Minibinder design against an odorant-binding protein from Microplitis

Target, general odorant-binding protein 83a-like: MMCNIYTIAFATFFIMSINFFHTEGLLKIEQVENMMKPMGKSCAAKTGLTPELQEAHKNRDFVDDEKLKCYIYCICKMTKMLDKDNNVNLDSVRKQLRAVLPEDLAEKSIKAHEECTAKVTTKESCELAYQYAICFHGIVPDLYFFP

Starting binder, 70 residues: GEDDEEELIRLIVEAIRKLSSEGDSEETRSERKELKLLIIWADFVLNNDDDDREEAIEILIEMAEKFLEQ

The binder meets the target with its second and third helices and the loop between them. The site includes the target's helical residues M35, P38, M39, M78, T79, Q96 and V100, with K46 and the loop residue K80 supplying positive charge. All structures and effects described here are unverified predictions from a model, not measurements. Each mutant is built on and compared with the reference, the best design up to that point.

K36F+E62F+M63K alters both helices of the starting design, where K36 rests on target A99, E62 on P38, and M63 on P38 and M39. Predicted binding is greatly reduced, and the model cannot place the binder with confidence. Putting a charge against the nonpolar P38 and M39 may be costly, but either new phenylalanine could also be responsible.

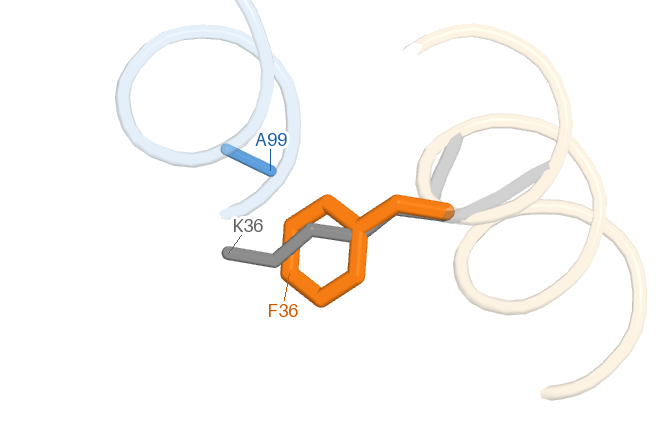
K36F beside target A99, with the old side chain in gray, the new one in orange and target residues in blue. These views use one predicted model apiece and draw its polar contacts as dashes; the discussion ignores those that don't recur across predictions.

In I16T+R32K+W41I, the original I16, in the first helix, has no steady contact with the target. R32 lies against target F20, while W41 covers T79 and Q96 and hydrogen-bonds to Q96. Predicted affinity rises, and this mutant becomes the reference. Neither T16 nor K32 holds a lasting contact, and I41 still packs against T79 and Q96 without the hydrogen bond. The pose shifts: binder L38 and M63 reach target M35, and binder E55 settles against K46 while losing its hydrogen bond to S42. The smaller residue at 41 may let the helices seat better, though its effect cannot be separated from the other changes.

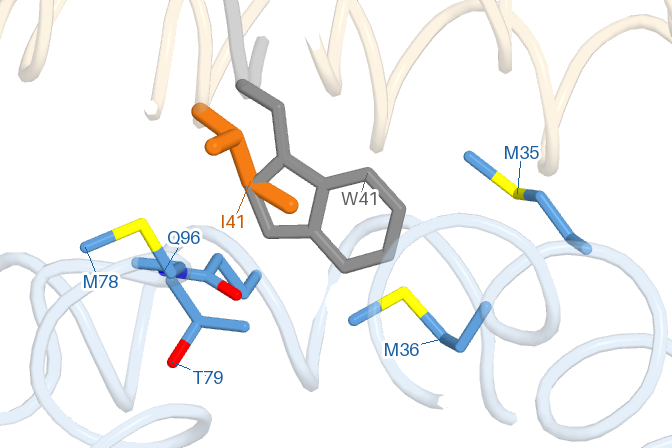
W41I among target M35, M36, M78, T79 and Q96.

L37F replaces a second-helix leucine that sits against target M35, Q96 and V100. The mutant is far inferior by the score. F37 keeps M35 and V100 but loses Q96, and binder L38, I40 and I41 slip off M35, K95 and Q96 respectively. Binder K36 gains a hydrogen bond to the A99 backbone, but the ring probably disturbs too much packing along the helix.

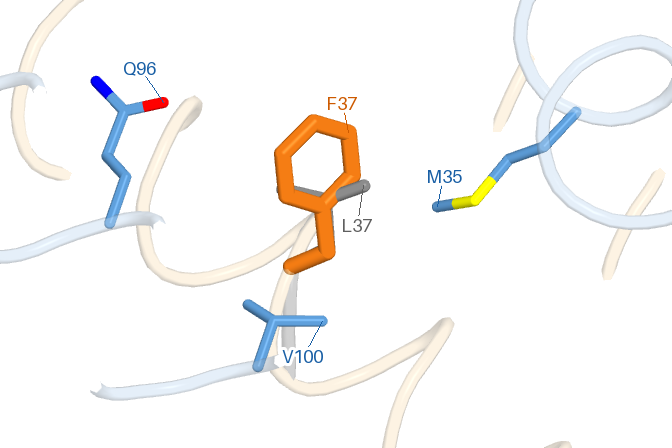
L37F with target M35, Q96 and V100.

K33A+D50G+K66Y changes K33, which now only grazes target A99 and V100, the loop residue D50, which forms a salt bridge with K80, and K66, which leans on P38. Predicted binding is much weaker, with no reliable placement of the binder. Glycine removes the salt bridge and may loosen the loop, but the blame could lie with any of the three.

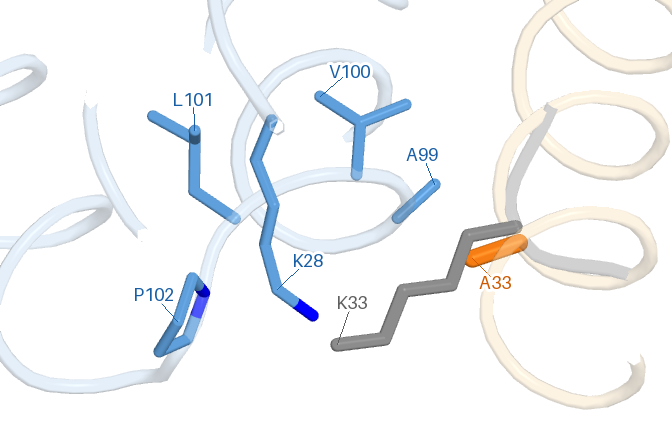
K33A near target K28, A99, V100, L101 and P102.

E62G removes the third-helix side chain that lies against target P38. Predicted affinity falls sharply. G62 makes no stable contact, and binder K66 also leaves P38, while L38 leaves M35 and D52 leaves M78. Glycine offers nothing to cover the proline and tends to destabilize helices, which may explain why the losses spread.

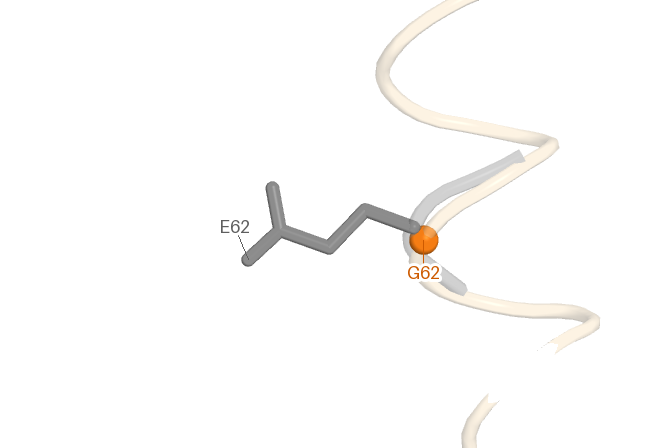
Close-up of E62G, with no target residue near enough to be drawn.

K33M+L38A+D50S combines changes at the lightly engaged K33, at L38, which touches target M35, and at D50, the partner of K80. It is expected to reduce affinity greatly, and the binder's position becomes uncertain. Losing both a nonpolar contact and a salt bridge is a plausible cause. Both mutants lacking D50 fare badly, but both also lack K33, so the aspartate's own contribution is unresolved.

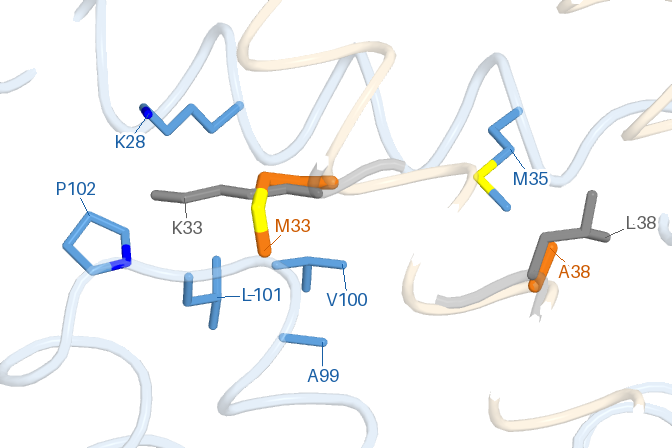
K33M and L38A near target M35, A99 and V100.

K33F, on its own, puts an aromatic ring where the lysine skims target A99 and V100. Predicted binding is much reduced, and no dependable pose emerges. The lysine's sparse contacts in the reference do not explain this. In the starting design it hydrogen-bonds to the backbone of target G25, so a flexible chain with a polar tip may matter here.

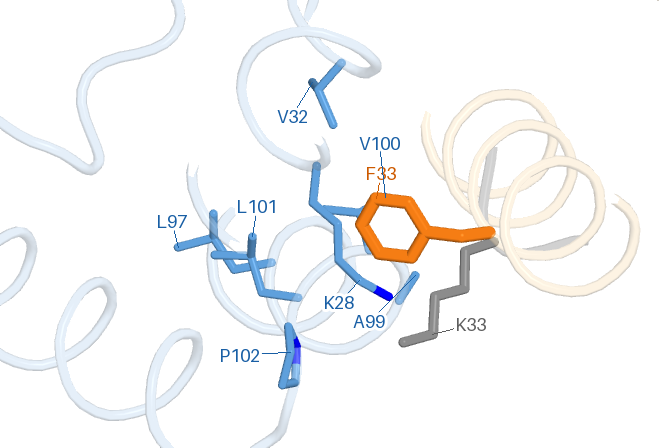
K33F near target V32, L97, A99 and V100.

I59L swaps isomers in the third helix, where the isoleucine touches target M39, S42 and M78. By the score, the result is far inferior. L59 touches the same residues, so the contacts give no explanation. Leucine branches farther from the backbone and may fit poorly in a tight space.

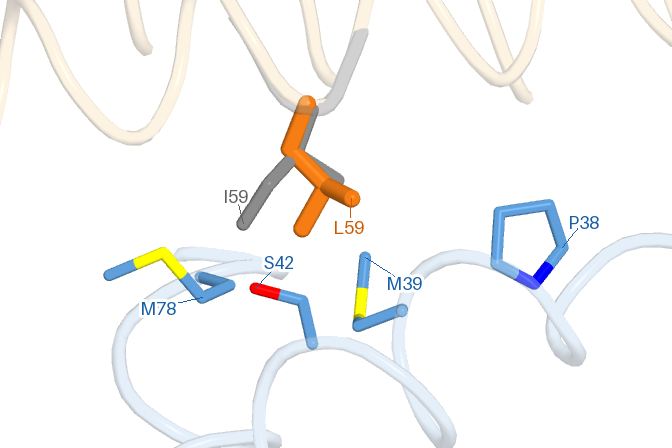
I59L with target P38, M39, S42 and M78.

V45Y enlarges a second-helix valine that rests on target K80. Predicted affinity drops steeply. The tyrosine packs against M78 and K80 and hydrogen-bonds to the M78 backbone, and new contacts appear elsewhere with Q31, P38 and S42. However, binder L38, I41 and F44 lose M35, Q96 and S92 respectively. The ring seems to win its own contacts at the expense of the helix's seating.

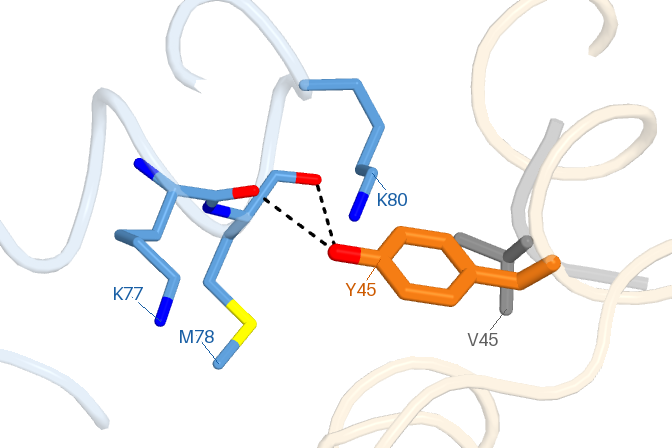
V45Y beside target K77, M78 and K80.

A56V adds bulk to a third-helix alanine that only brushes target M78. Predicted binding is weaker. V56 does pack against M78, but binder D52 loses that residue, I59 moves from S42 toward P38, and E55 regains its hydrogen bond to S42. The valine probably nudges the helix rather than filling empty space.

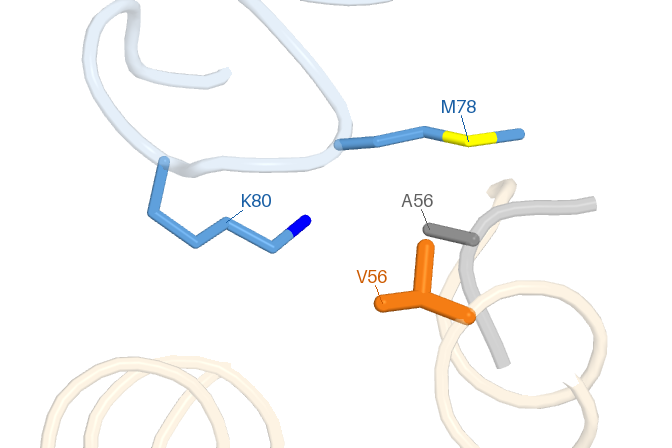
A56V next to target M78 and K80.

I41L changes the shape of the side chain lying on target T79 and Q96. This is expected to reduce affinity substantially. L41 keeps both partners, but the pose shifts. Binder K33 hydrogen-bonds to the G25 backbone again, while the L38 contact with M35 and the E55 packing on K46, both of which arrived with the current reference, disappear. Isoleucine's branching next to the backbone may help hold that arrangement.

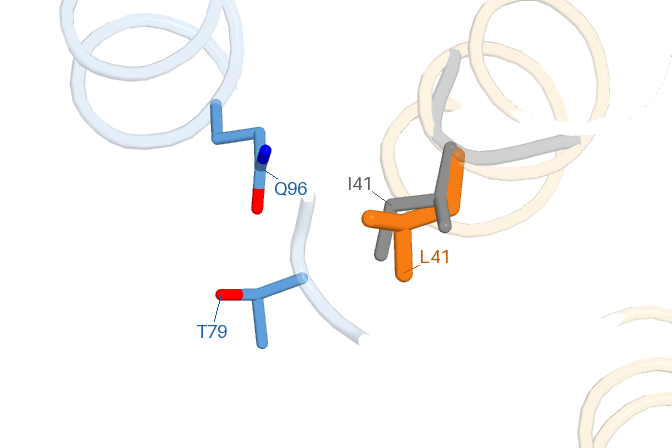
I41L against target T79 and Q96.

V45L lengthens the valine on target K80 by one carbon. Predicted binding is far weaker, and the model finds no convincing complex. Taken with the tyrosine, this suggests there is little room beyond a valine.

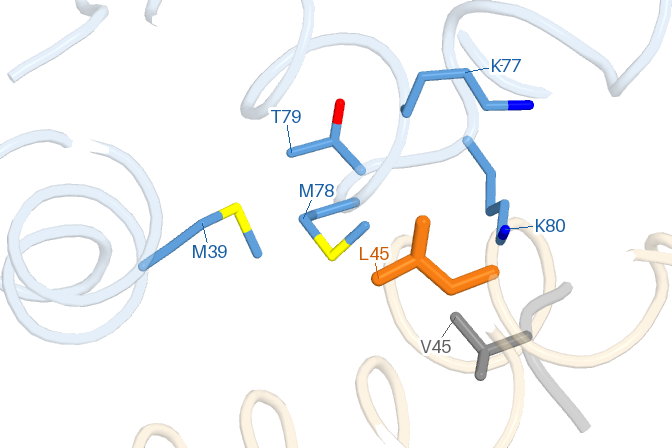
V45L near target M39, K77, M78, T79 and K80.

L37M+V45E+E55R replaces L37, on target M35, Q96 and V100, along with V45, on K80, and E55, which touches M78 and forms a salt bridge with K46. Predicted affinity falls a long way, and the binding mode is left unresolved. Arginine would face the like charge of K46, and glutamate, although it could pair with K80, is longer than valine. No single change can be assigned the loss.

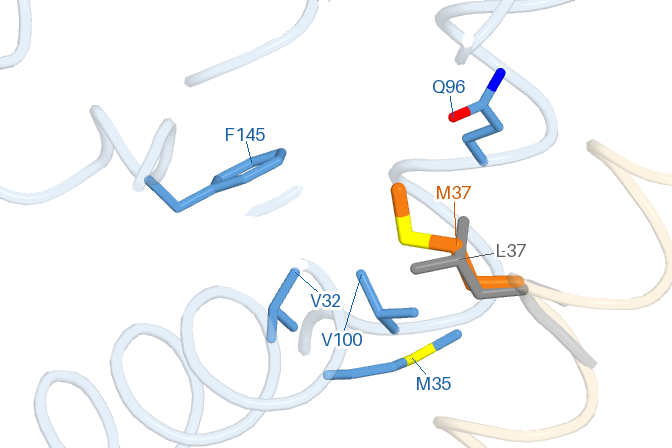
L37M with target V32, M35, Q96, V100 and F145.

K33W places the largest side chain at the lysine bordering target A99 and V100. The mutant is greatly inferior by the score and has no trustworthy pose. As with phenylalanine, a rigid ring may not fit here, or the lysine's charged tip may be missed.

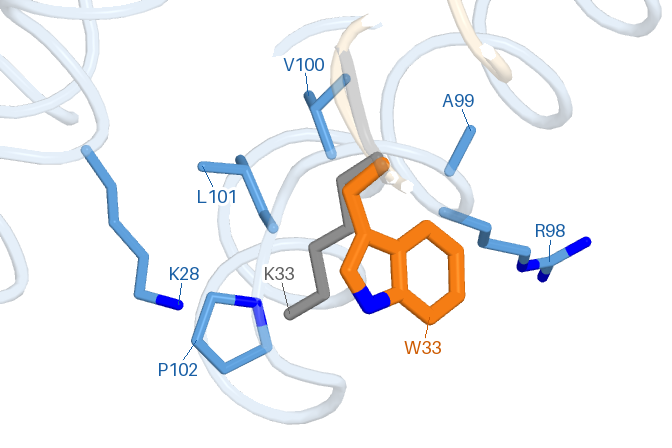
K33W near target R98, A99, V100 and P102.

V45F substitutes a purely nonpolar ring for the valine touching target K80. Predicted binding is severely reduced, and the model does not settle on a placement. Every replacement tried here is larger than valine, making crowding the simplest interpretation.

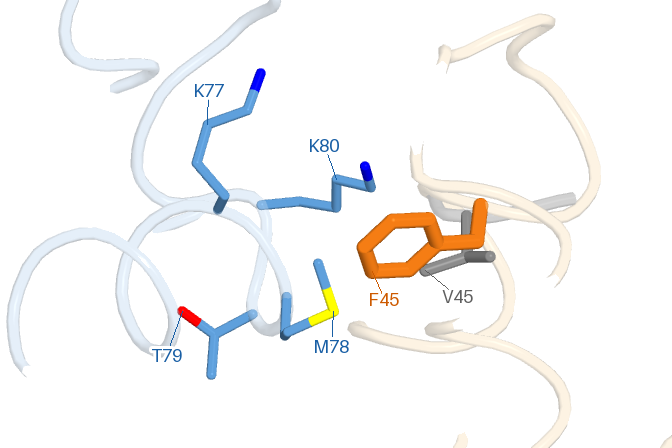
V45F beside target K77, M78, T79 and K80.

I59A trims the isoleucine that contacts target M39, S42 and M78. Predicted binding is much stronger, and this mutant becomes the reference. A59 touches only M39, and binder D52 loses M78, but binder L60 now reaches M39 and I41 reaches M36. Removing bulk probably lets both helices settle closer to these methionines. That also fits the leucine result, since leucine is no smaller than isoleucine.

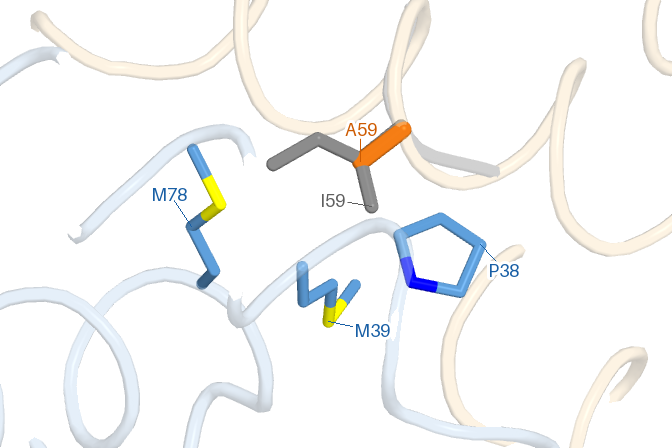
I59A with target P38, M39 and M78.

K66M removes the charge from the third-helix lysine lying on target P38. Predicted binding is essentially unchanged, and the reference keeps its lysine. M66 touches P38 too, and binder K36 picks up a contact with target I18. The contact with the proline seems to depend on the length of the chain more than on its charge.

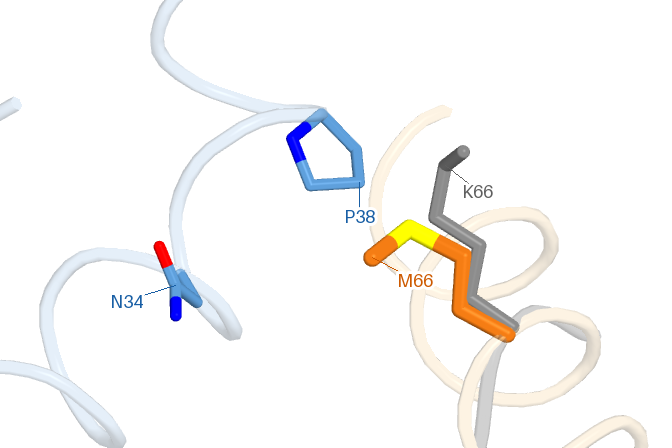
K66M near target N34 and P38.

S30A takes the hydroxyl from a second-helix serine that hydrogen-bonds to target Q31. Predicted affinity stays about level, so the change is not kept. A30 makes only glancing contact with L26, L27 and Q31, while binder I9 gains a contact with target F10. The hydrogen bond probably contributes little, as is common when water can replace the partner.

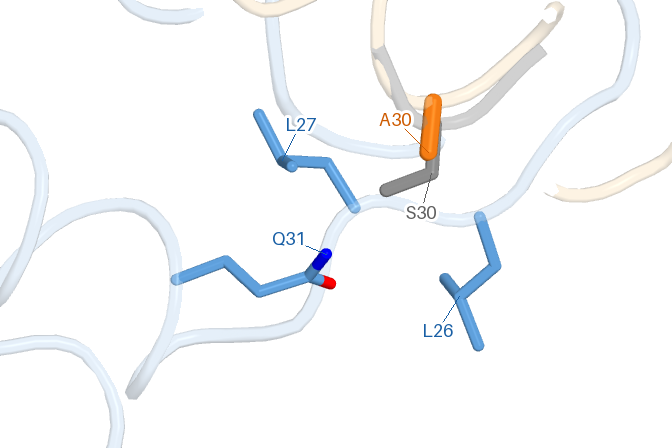
S30A beside target L26, L27 and Q31.

L60F enlarges the leucine that now rests on target M39. Predicted binding is greatly reduced, and the complex cannot be modelled with confidence. The ring likely obstructs the close approach that alanine at 59 appears to allow.

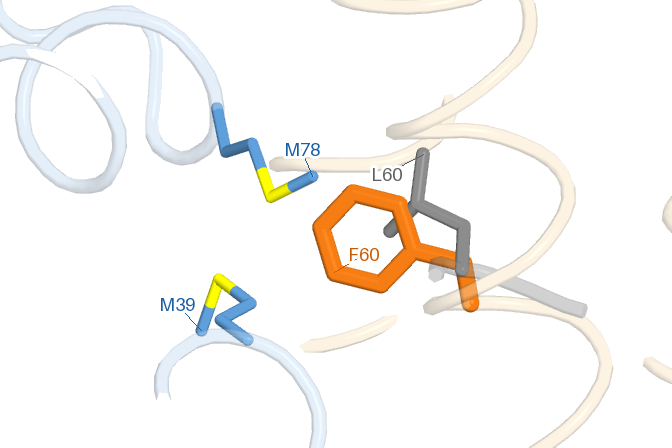
L60F near target M39 and M78.

The best design overall carries I16T+R32K+W41I+I59A. Its predicted binding is much stronger than that of the starting design, and its interface is modelled with confidence.

Final binder: GEDDEEELIRLIVEATRKLSSEGDSEETRSEKKELKLLIIIADFVLNNDDDDREEAIEALIEMAEKFLEQ

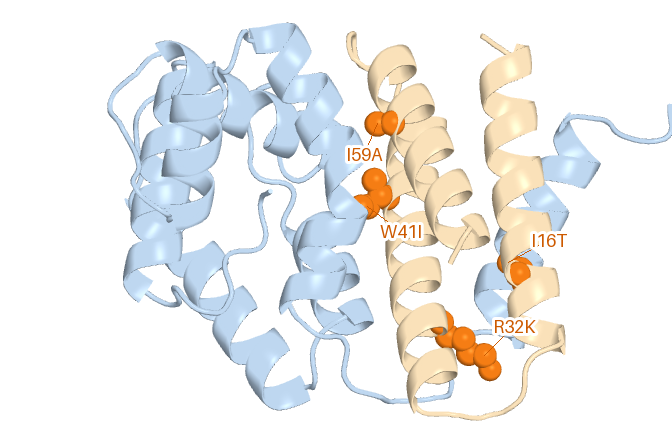
The final complex, with the target in pale blue, the binder in pale orange and the side chains that differ from the start as orange spheres.

The predictions favor a closely fitted nonpolar center built from small and medium side chains. On the binder's second helix, that means leucine at 37 against target M35, Q96 and V100, isoleucine at 41 against M36, T79 and Q96, and valine at 45 against K80. Binder F44, never varied, lies across K80, S92 and K95. On the third helix, they favor alanine at 56 and 59, with L60 on target M39 and M63 across M35, P38 and M39.

Around this center, the preferred design has acids facing the target's lysines: D50 and D52 with K80, E55 with K46, and E62 with K41 while also covering P38. Of these, only E62 is tested alone. Lysine is favored at binder position 33, where it hydrogen-bonds to the backbone of target G25 and A99 in the final model. Positions 30 and 66 are more tolerant, accepting alanine and methionine respectively.

The changes to avoid, by these predictions, are aromatic rings at 33, 37, 45 and 60, added bulk at 45 and 56, leucine at 41 or 59, and glycine at 62. On this surface, a side chain's own contacts appear to matter less than whether it lets the rest of the binder sit snugly.